# A minibinder against an XRE family transcriptional regulator from Bacillales

Target sequence: MKKRIWLIRLRNRKNLTQQEVAERAFIDRSYYAQIESGERKPSIDVTQKIAEILHFHYSRFELEANPFRFALEDTPMSLSHCDKELRYTWLFNPHDDFNAEDAIGKTPIELADNDGTRELTQLKVDVLNGQFPVRKRIPFPLSTGVVIYDVYGHPLLNEQGEVIGVATASVQSPSIERKAR

Starting binder: MIDIDDMTEEEKMKIKIKDIQEKADIISKLVVMYQQSGSEELKKFLLEAIKFVAEQLLEVINQ

The predicted pose of the binder on its target:
């Protein structure tokens, strides 16, 4: 089992100790420590409690086991979850300018402050405010030039149907445009 | 970025066909992930992602 760096980052972002999370989840600190180290997979009940405490979607543990890694890894598709403060809780297959683990706990603006991340931020705000999907084609100024992503954002819902953030699916598309004369 | 006014019709069609192929491949892989998912909420998100890519595929075809 692989150490769960993403979980450690989310806990540290909340300024919580392992003991504090364990107490709120009604488990032993040693059990929680084994979850973070990857030695132990949490039960469904424990997963839901940790997800509520650290503000991520309870499917996050299923996502790490991740047939996505082999099925989508070589495609131009990226997937993500963020919380209501727009901080990434999961990021899959981002553009090479970004590291998925380093992004956890950061907002798009904190990763890079540019017109693309500002448009992405607005898309996510619109999803949260409207509680409905939003789709937009967003040009990102990246190290390799301007890269166009078709971005689909959807309210991220917990098991009770409450909005806890935004889920996105993004596909890189050809950067083709017509020049004005 | 490539200026479309500098491209032949053959070059435009090649990019279009590649784009179609990539989107079809993504849809196929999302279906596999859907089949492997145990979470109903993840399944729901995956169906929305499939729909999203399918809509883009249709847009590409219609260009």
């Amino acid at each position: 089992m692989k150490k769960r760096i993403w979980l450690i980052r989310l806990r540290n972002r909340k300024n919580l100790t392992q003991q504090e999370v364990a107490e709120r989840a009604f488990i032993d600190r040693s059990y929680y420590a084994q979850i973070e180290s990857g030695e132990r997979k949490p039960s469904i009940d424990v997963t839901q409690k940790i997800a509520e405490i650290l503000h991520f979607h309870y499917s996050r543990f299923e996502l790490e086991a991740n047939p996505f890694r082999f099925a989508l890894e070589d495609t131009p598709m990226s997937l993500s979850h963020c919380d209501k403060e727009l901080r990434y809780t999961w990021l899959f297959n981002p553009h090479d300018d970004f590291n998925a683990e380093d992004a956890i706990g950061k907002t798009p603006i904190e990763l890079a402050d540019n017109d693309g991340t500002r448009e992405l931020t607005q898309l996510k705000v619109d999803v949260l405010n409207g509680q409905f999907p939003v789709r937009k084609r967003i040009p990102f100024p990246l190290s390799t030039g301007v890269v166009i992503y078709d971005v689909y954002g959807h309210p991220l819902l917990n098991e009770q149907g409450e909005v806890i953030g935004v889920a996105t699916a993004s596909v890189q598309s050809p950067s083709i445009e017509r020049k004005a004369r | 970025m490539i200026d479309i006014d500098d491209m032949t019709e053959e070059e435009k069609m090649k990019i279009k066909i590649k784009d179609i192929q990539e989107k079809a491949d993504i849809i196929s892989k999302l279906v596999v992930m859907y089949q492997q998912s145990g979470s109903e909420e993840l399944k729901k998100f995956l169906l929305e992602a499939i729909k999203f890519v399918a809509e883009q595929l249709l847009e590409v075809i219609n260009q």

All structures and binding effects described here came from computation, not measurement.

## The two helices

The first variant gave the binder phenylalanine in place of Asp19, arginine in place of Gln36 and tryptophan in place of Gln56. Predicted binding was greatly reduced from the baseline, the starting design. Asp19 had rested against target Pro174, and Gln56 against target Asp150. The rings may have crowded these sites, but no reliable pose emerged.

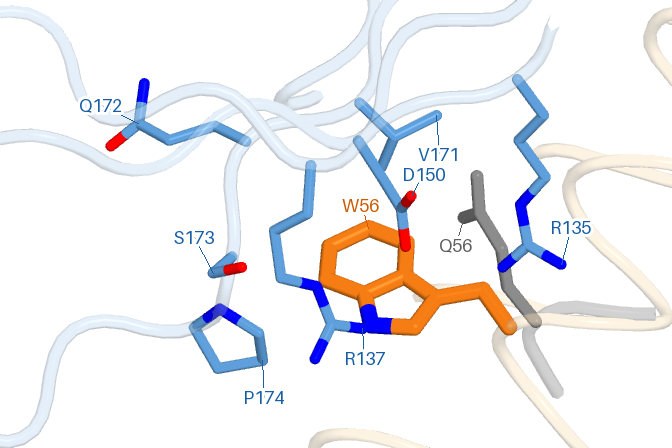
Tryptophan (orange) in place of Gln56 (gray), with target residues including Asp150 and Pro174 (blue). Dashes in these pictures mark polar contacts in a single prediction; a bond that most other predictions lack is treated as absent in the text.

Histidine in place of Met33, with leucine in place of both Phe52 and Glu55, ranked far lower. Met33 had touched target Phe68, Phe52 had covered a strand surface around target Tyr152, and Glu55 had paired with target Arg135. The new arrangement was uncertain, though leucine could not have kept that salt bridge.

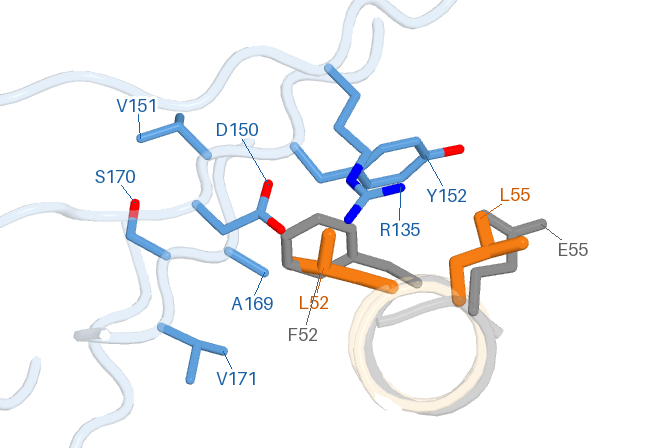
Leucine in place of Phe52 and Glu55, with target Arg135 and Tyr152.

Phenylalanine in place of Ile15, glutamine in place of Ile26 and lysine in place of Glu59 brought a large predicted loss. The binder could not be placed reliably. Possible causes included a polar group where Ile26 had met target Pro76, Met77 and Val171, and a positive charge where Glu59 had paired with target Arg135.

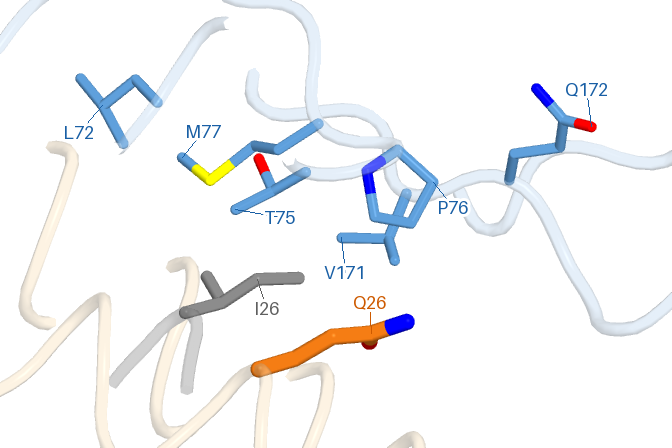
Glutamine in place of Ile26, with target Pro76, Met77 and Val171.

With glutamine in place of Glu22, asparagine in place of Leu46 and methionine in place of Glu59, the binder was less likely to bind, by the model. Its pose was unresolved, but methionine removed the charge facing target Arg135. Leu46 had no lasting target contact and may have supported the binder's fold.

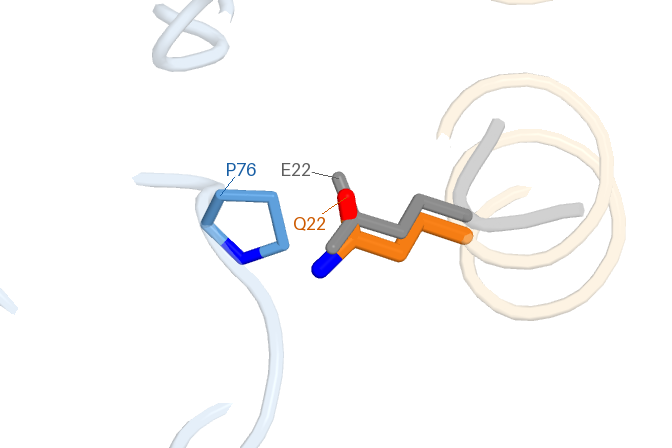
Glutamine in place of Glu22, with target Pro76.

Phenylalanine in place of both Lys29 and Glu41, plus tyrosine in place of Phe52, was predicted to destabilize the complex severely. Lys29 had donated a hydrogen bond to the backbone of target Ala71, which a phenyl ring cannot do. Without a dependable structure, no substitution could be singled out.

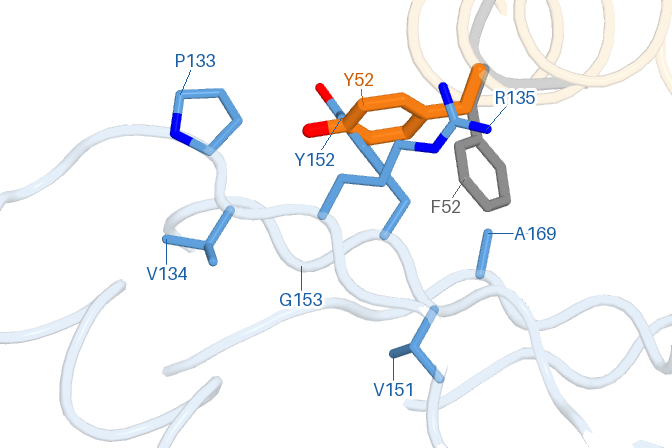
Tyrosine in place of Phe52, overlaid on the earlier pose, with target Arg135 and Tyr152.

Asparagine in place of Glu41, alone, reduced predicted binding. Glu41, early in helix 2, had lain against target His57 and Tyr58. Its reach or negative charge may have mattered, although the variant's contacts were too uncertain to tell.

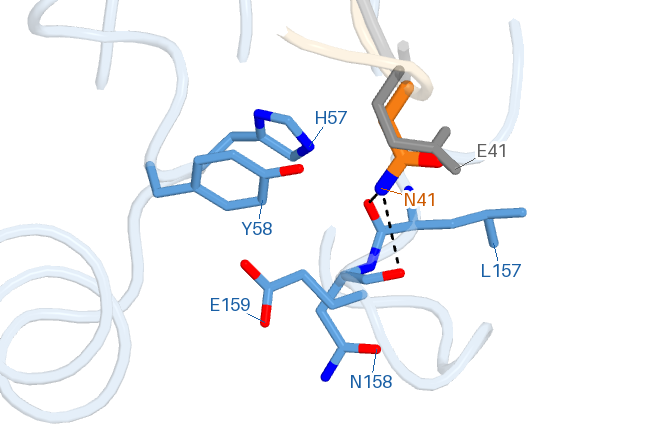
Asparagine in place of Glu41, with target His57, Tyr58 and Leu157.

A variant with glutamine in place of Asp25, isoleucine in place of Phe45 and tryptophan in place of Phe52 ranked far lower, leaving the starting design as the baseline. Phe45 had sat against target Leu79, Ala167 and Thr168. Isoleucine may have underfilled that site, or tryptophan overfilled its own; no trustworthy pose was available to decide.

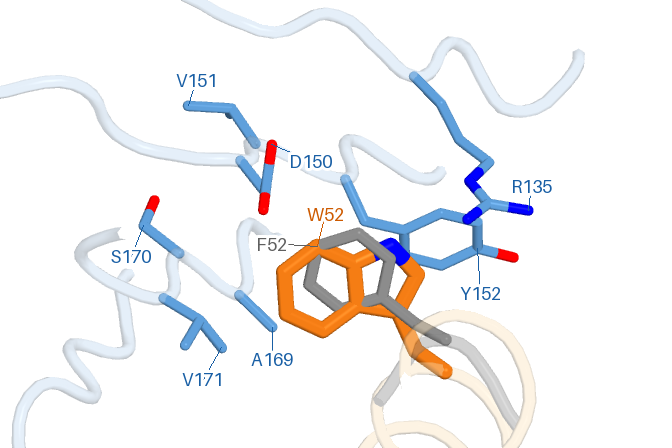
Tryptophan in place of Phe52, with target Arg135, Tyr152 and Ala169.

## The N-terminal loop and helix 2

Glutamate in place of Met1, valine in place of Ile4 and isoleucine in place of Glu22 left predicted binding about unchanged and were not kept. The binder's N-terminal loop lost backbone hydrogen bonds to target Ser175 and Glu177 and a salt bridge to target Arg178. Either these mattered little, or new contacts, including Ile22 against target Pro76, compensated.

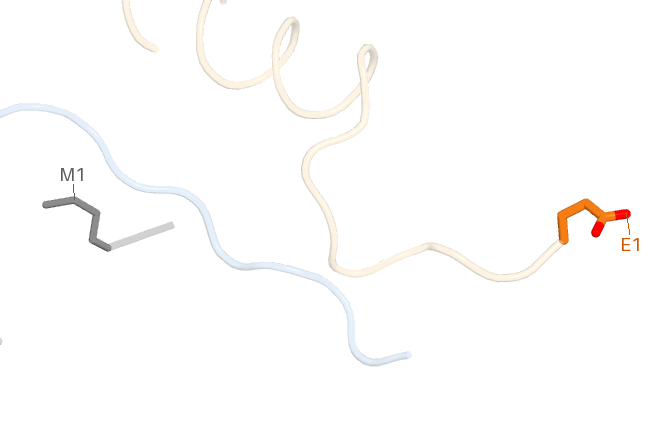
Glutamate in place of Met1, with the old binder overlaid on the new pose and no target residue nearby.

Proline in place of Asp3 ranked level with the baseline and was set aside. A salt bridge to target Lys179 disappeared, as did the backbone hydrogen bonds from binder Ile2. Some contacts formed elsewhere, but the result again suggested a loop that contributed little.

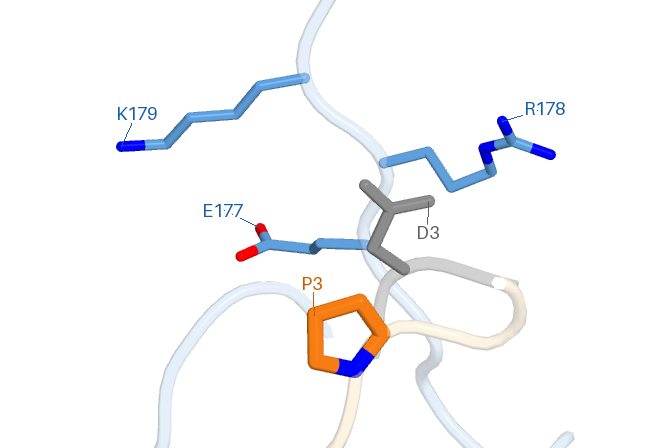
Proline in place of Asp3, with target Glu177, Arg178 and Lys179.

Valine in place of Ile2, glutamate in place of Lys44 and leucine in place of Gln56 improved predicted binding and became the baseline. Val2 kept the same backbone hydrogen bonds, and Glu44 made no persistent target contact. Leu56 stayed against target Asp150 and also reached target Val171. That hydrophobic contact was a plausible source of the gain, though it was not tested alone.

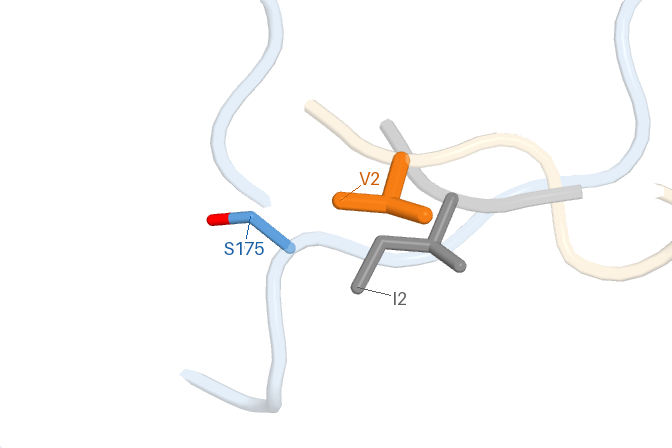
Valine in place of Ile2, with target Ser175.

Aspartate in place of Lys51 made no appreciable difference to predicted binding and was dropped. Neither side chain engaged the target consistently from this helix 2 position.

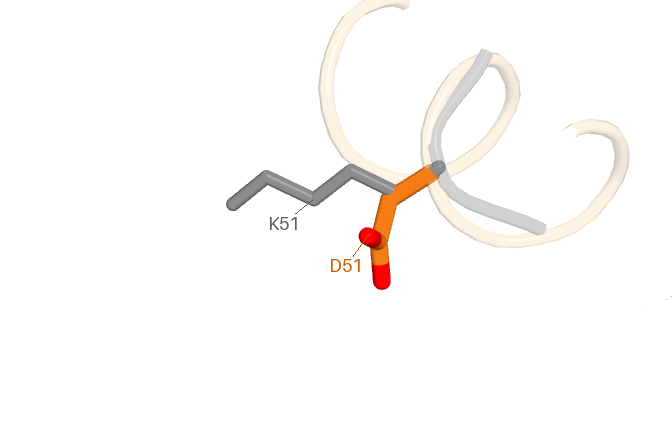
Aspartate in place of Lys51, with no target residue close enough to draw.

Threonine in place of Ser37, glycine in place of Glu48 and methionine in place of Phe52 gave a predicted gain, and all were carried forward. Thr37 preserved a hydrogen bond to target Glu62, while Gly48 gave up one to target Tyr152. Met52 covered much the same surface as the ring had. Elsewhere, binder Glu44 met target His154, and binder Glu59 formed a salt bridge with target Arg137. Flexible methionine and tiny glycine may together have let helix 2 settle differently.

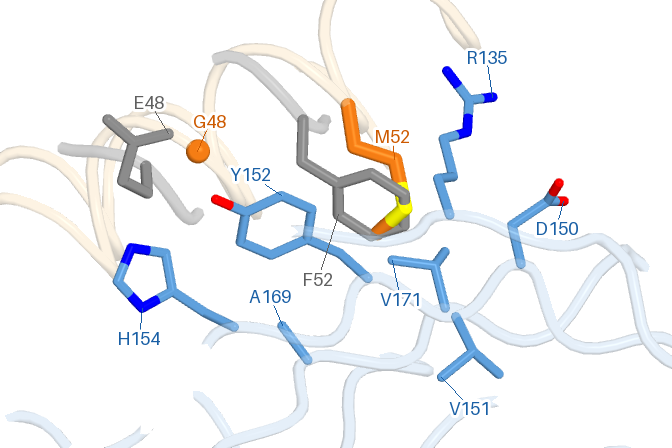
Methionine in place of Phe52 and glycine in place of Glu48, with target Arg135, Tyr152 and His154.

## Around the target's Pro174

Tyrosine in place of Lys23 was predicted to stabilize the complex and joined the baseline. The lysine, on helix 1, had no regular partner on the target. Tyrosine lay against target Val171 and Pro174 and hydrogen-bonded to the backbone of target Gln172, so a ring with a polar tip appeared to suit this patch. Binder Asp19 also gained a hydrogen bond to the backbone of target Ser175.

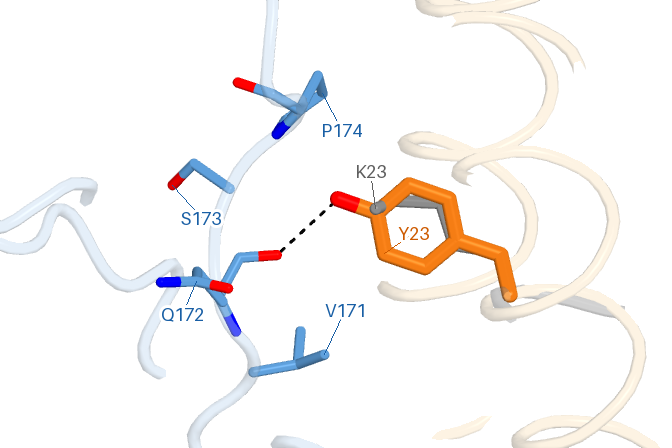
Tyrosine in place of Lys23, with target Val171, Gln172 and Pro174.

Leucine in place of Glu59 caused a large predicted loss. Glutamate had paired with target Arg137 and touched target Pro174, whereas leucine only grazed target Arg135. The binder shifted, and its Tyr23 lost the hydrogen bond to target Gln172. The charge probably helped position the binder, consistent with the earlier variants carrying lysine or methionine here.

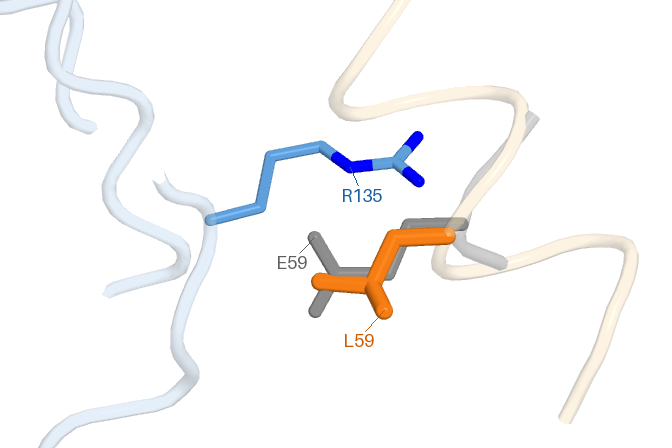
Leucine in place of Glu59, with target Arg135 and the old binder overlaid on the new pose.

## The interhelical loop and interface edges

Arginine in place of Glu41, glutamine in place of Glu55 and glutamate in place of Val60 ranked lower. Position 41 lost its hydrogen bond to target His57 and moved its backbone bond from target Leu157 to Asn158. Gln55 held target Arg135 by a hydrogen bond instead of a salt bridge. Glu60 traded contact with target Pro174 for a salt bridge to target Arg178, which apparently did not compensate.

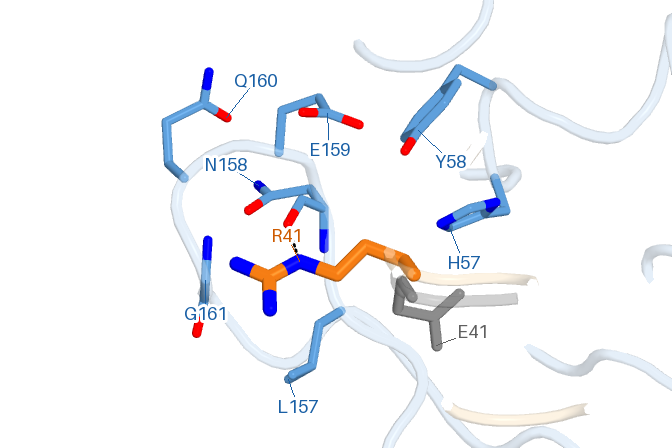
Arginine in place of Glu41, with target His57, Leu157 and Asn158.

With asparagine in place of Gln36, predicted binding was essentially unchanged, and the baseline stood. The shorter amide left target Pro67 and only brushed target Glu62 and Asn66. Binder Glu41 also lost its hydrogen bonds, suggesting that these alone did not explain the results at position 41.

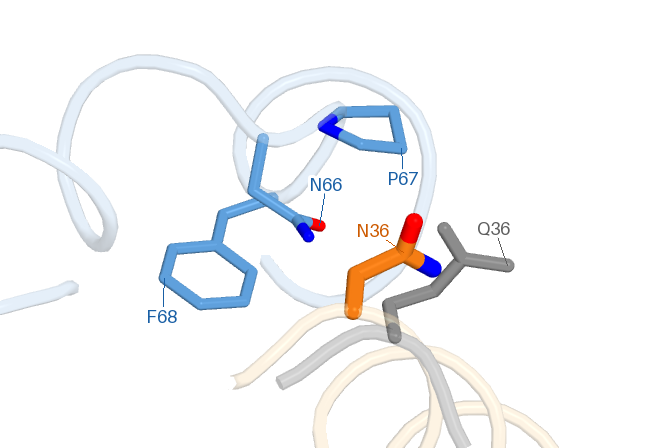
Asparagine in place of Gln36, with target Asn66, Pro67 and Phe68.

Valine in place of Ile4, glutamate in place of Gln35 and threonine in place of Leu42 ranked about the same and were not adopted. Val4 still touched target Ile176, position 35 stayed off the interface, and position 42 made only glancing contact before and after.

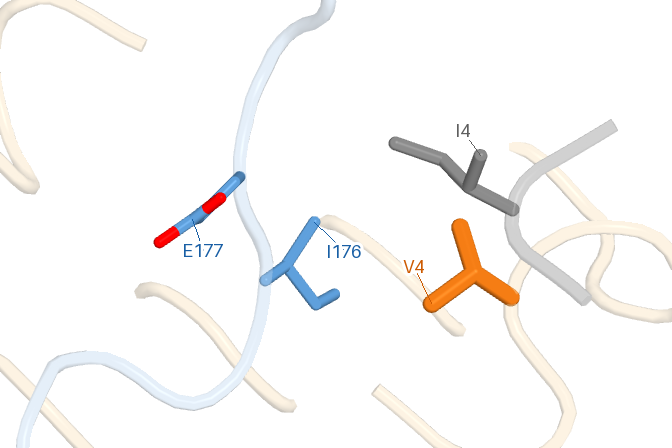
Valine in place of Ile4, with target Ile176 and Glu177.

Aspartate in place of Lys51, tried on the newer baseline, left predicted binding much as it was and was not retained. Neither residue had a stable target partner, which probably explained the tolerance for reversed charge.

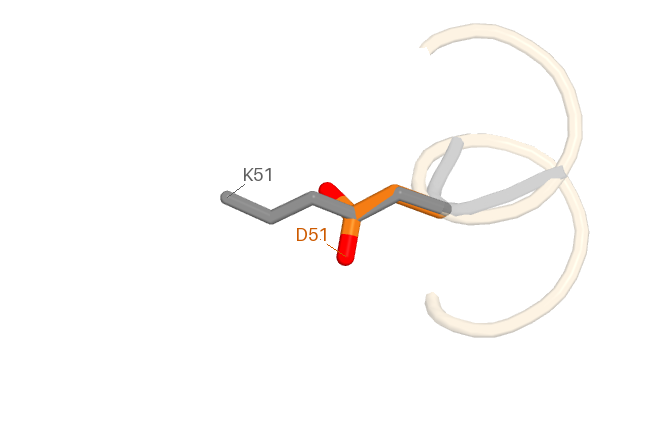
Aspartate in place of Lys51, with no target residue within drawing range.

## The whole interface

The best design ranked far higher than the start and had a confidently predicted interface. It carried the new residues Val2, Tyr23, Thr37, Glu44, Gly48, Met52 and Leu56.

Final binder: MVDIDDMTEEEKMKIKIKDIQEYADIISKLVVMYQQTGSEELKEFLLGAIKMVAELLLEVINQ

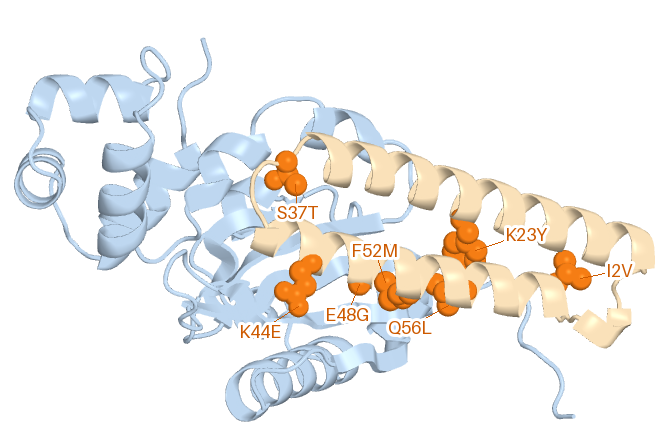
The final complex, with the target pale blue, the binder pale orange and side chains that differ from the start as orange spheres.

The predictions most clearly favored tyrosine at binder position 23, against target Val171 and Pro174, and glutamate at 59, paired with target Arg137. A single substitution also supported glutamate over asparagine at 41, near target His57.

Evidence elsewhere came from contacts and combined substitutions. It favored hydrophobic side chains on both binder helices: Ile26 against target Pro76 and Met77, Met33 against target Phe68, and Phe45, Met52 and Leu56 along the target's strands. Around these, it favored polar partners, with Lys29 for the backbone of target Ala71, a hydroxyl at 37 for target Glu62, and Glu55 for target Arg135.

Binder position 51 and the N-terminal loop tolerated the changes tried. The predictions argued against removing the acidic groups facing target Arg135 and Arg137 and, less certainly, against a polar residue at 26, a smaller one at 45, or larger rings at 52 and 56.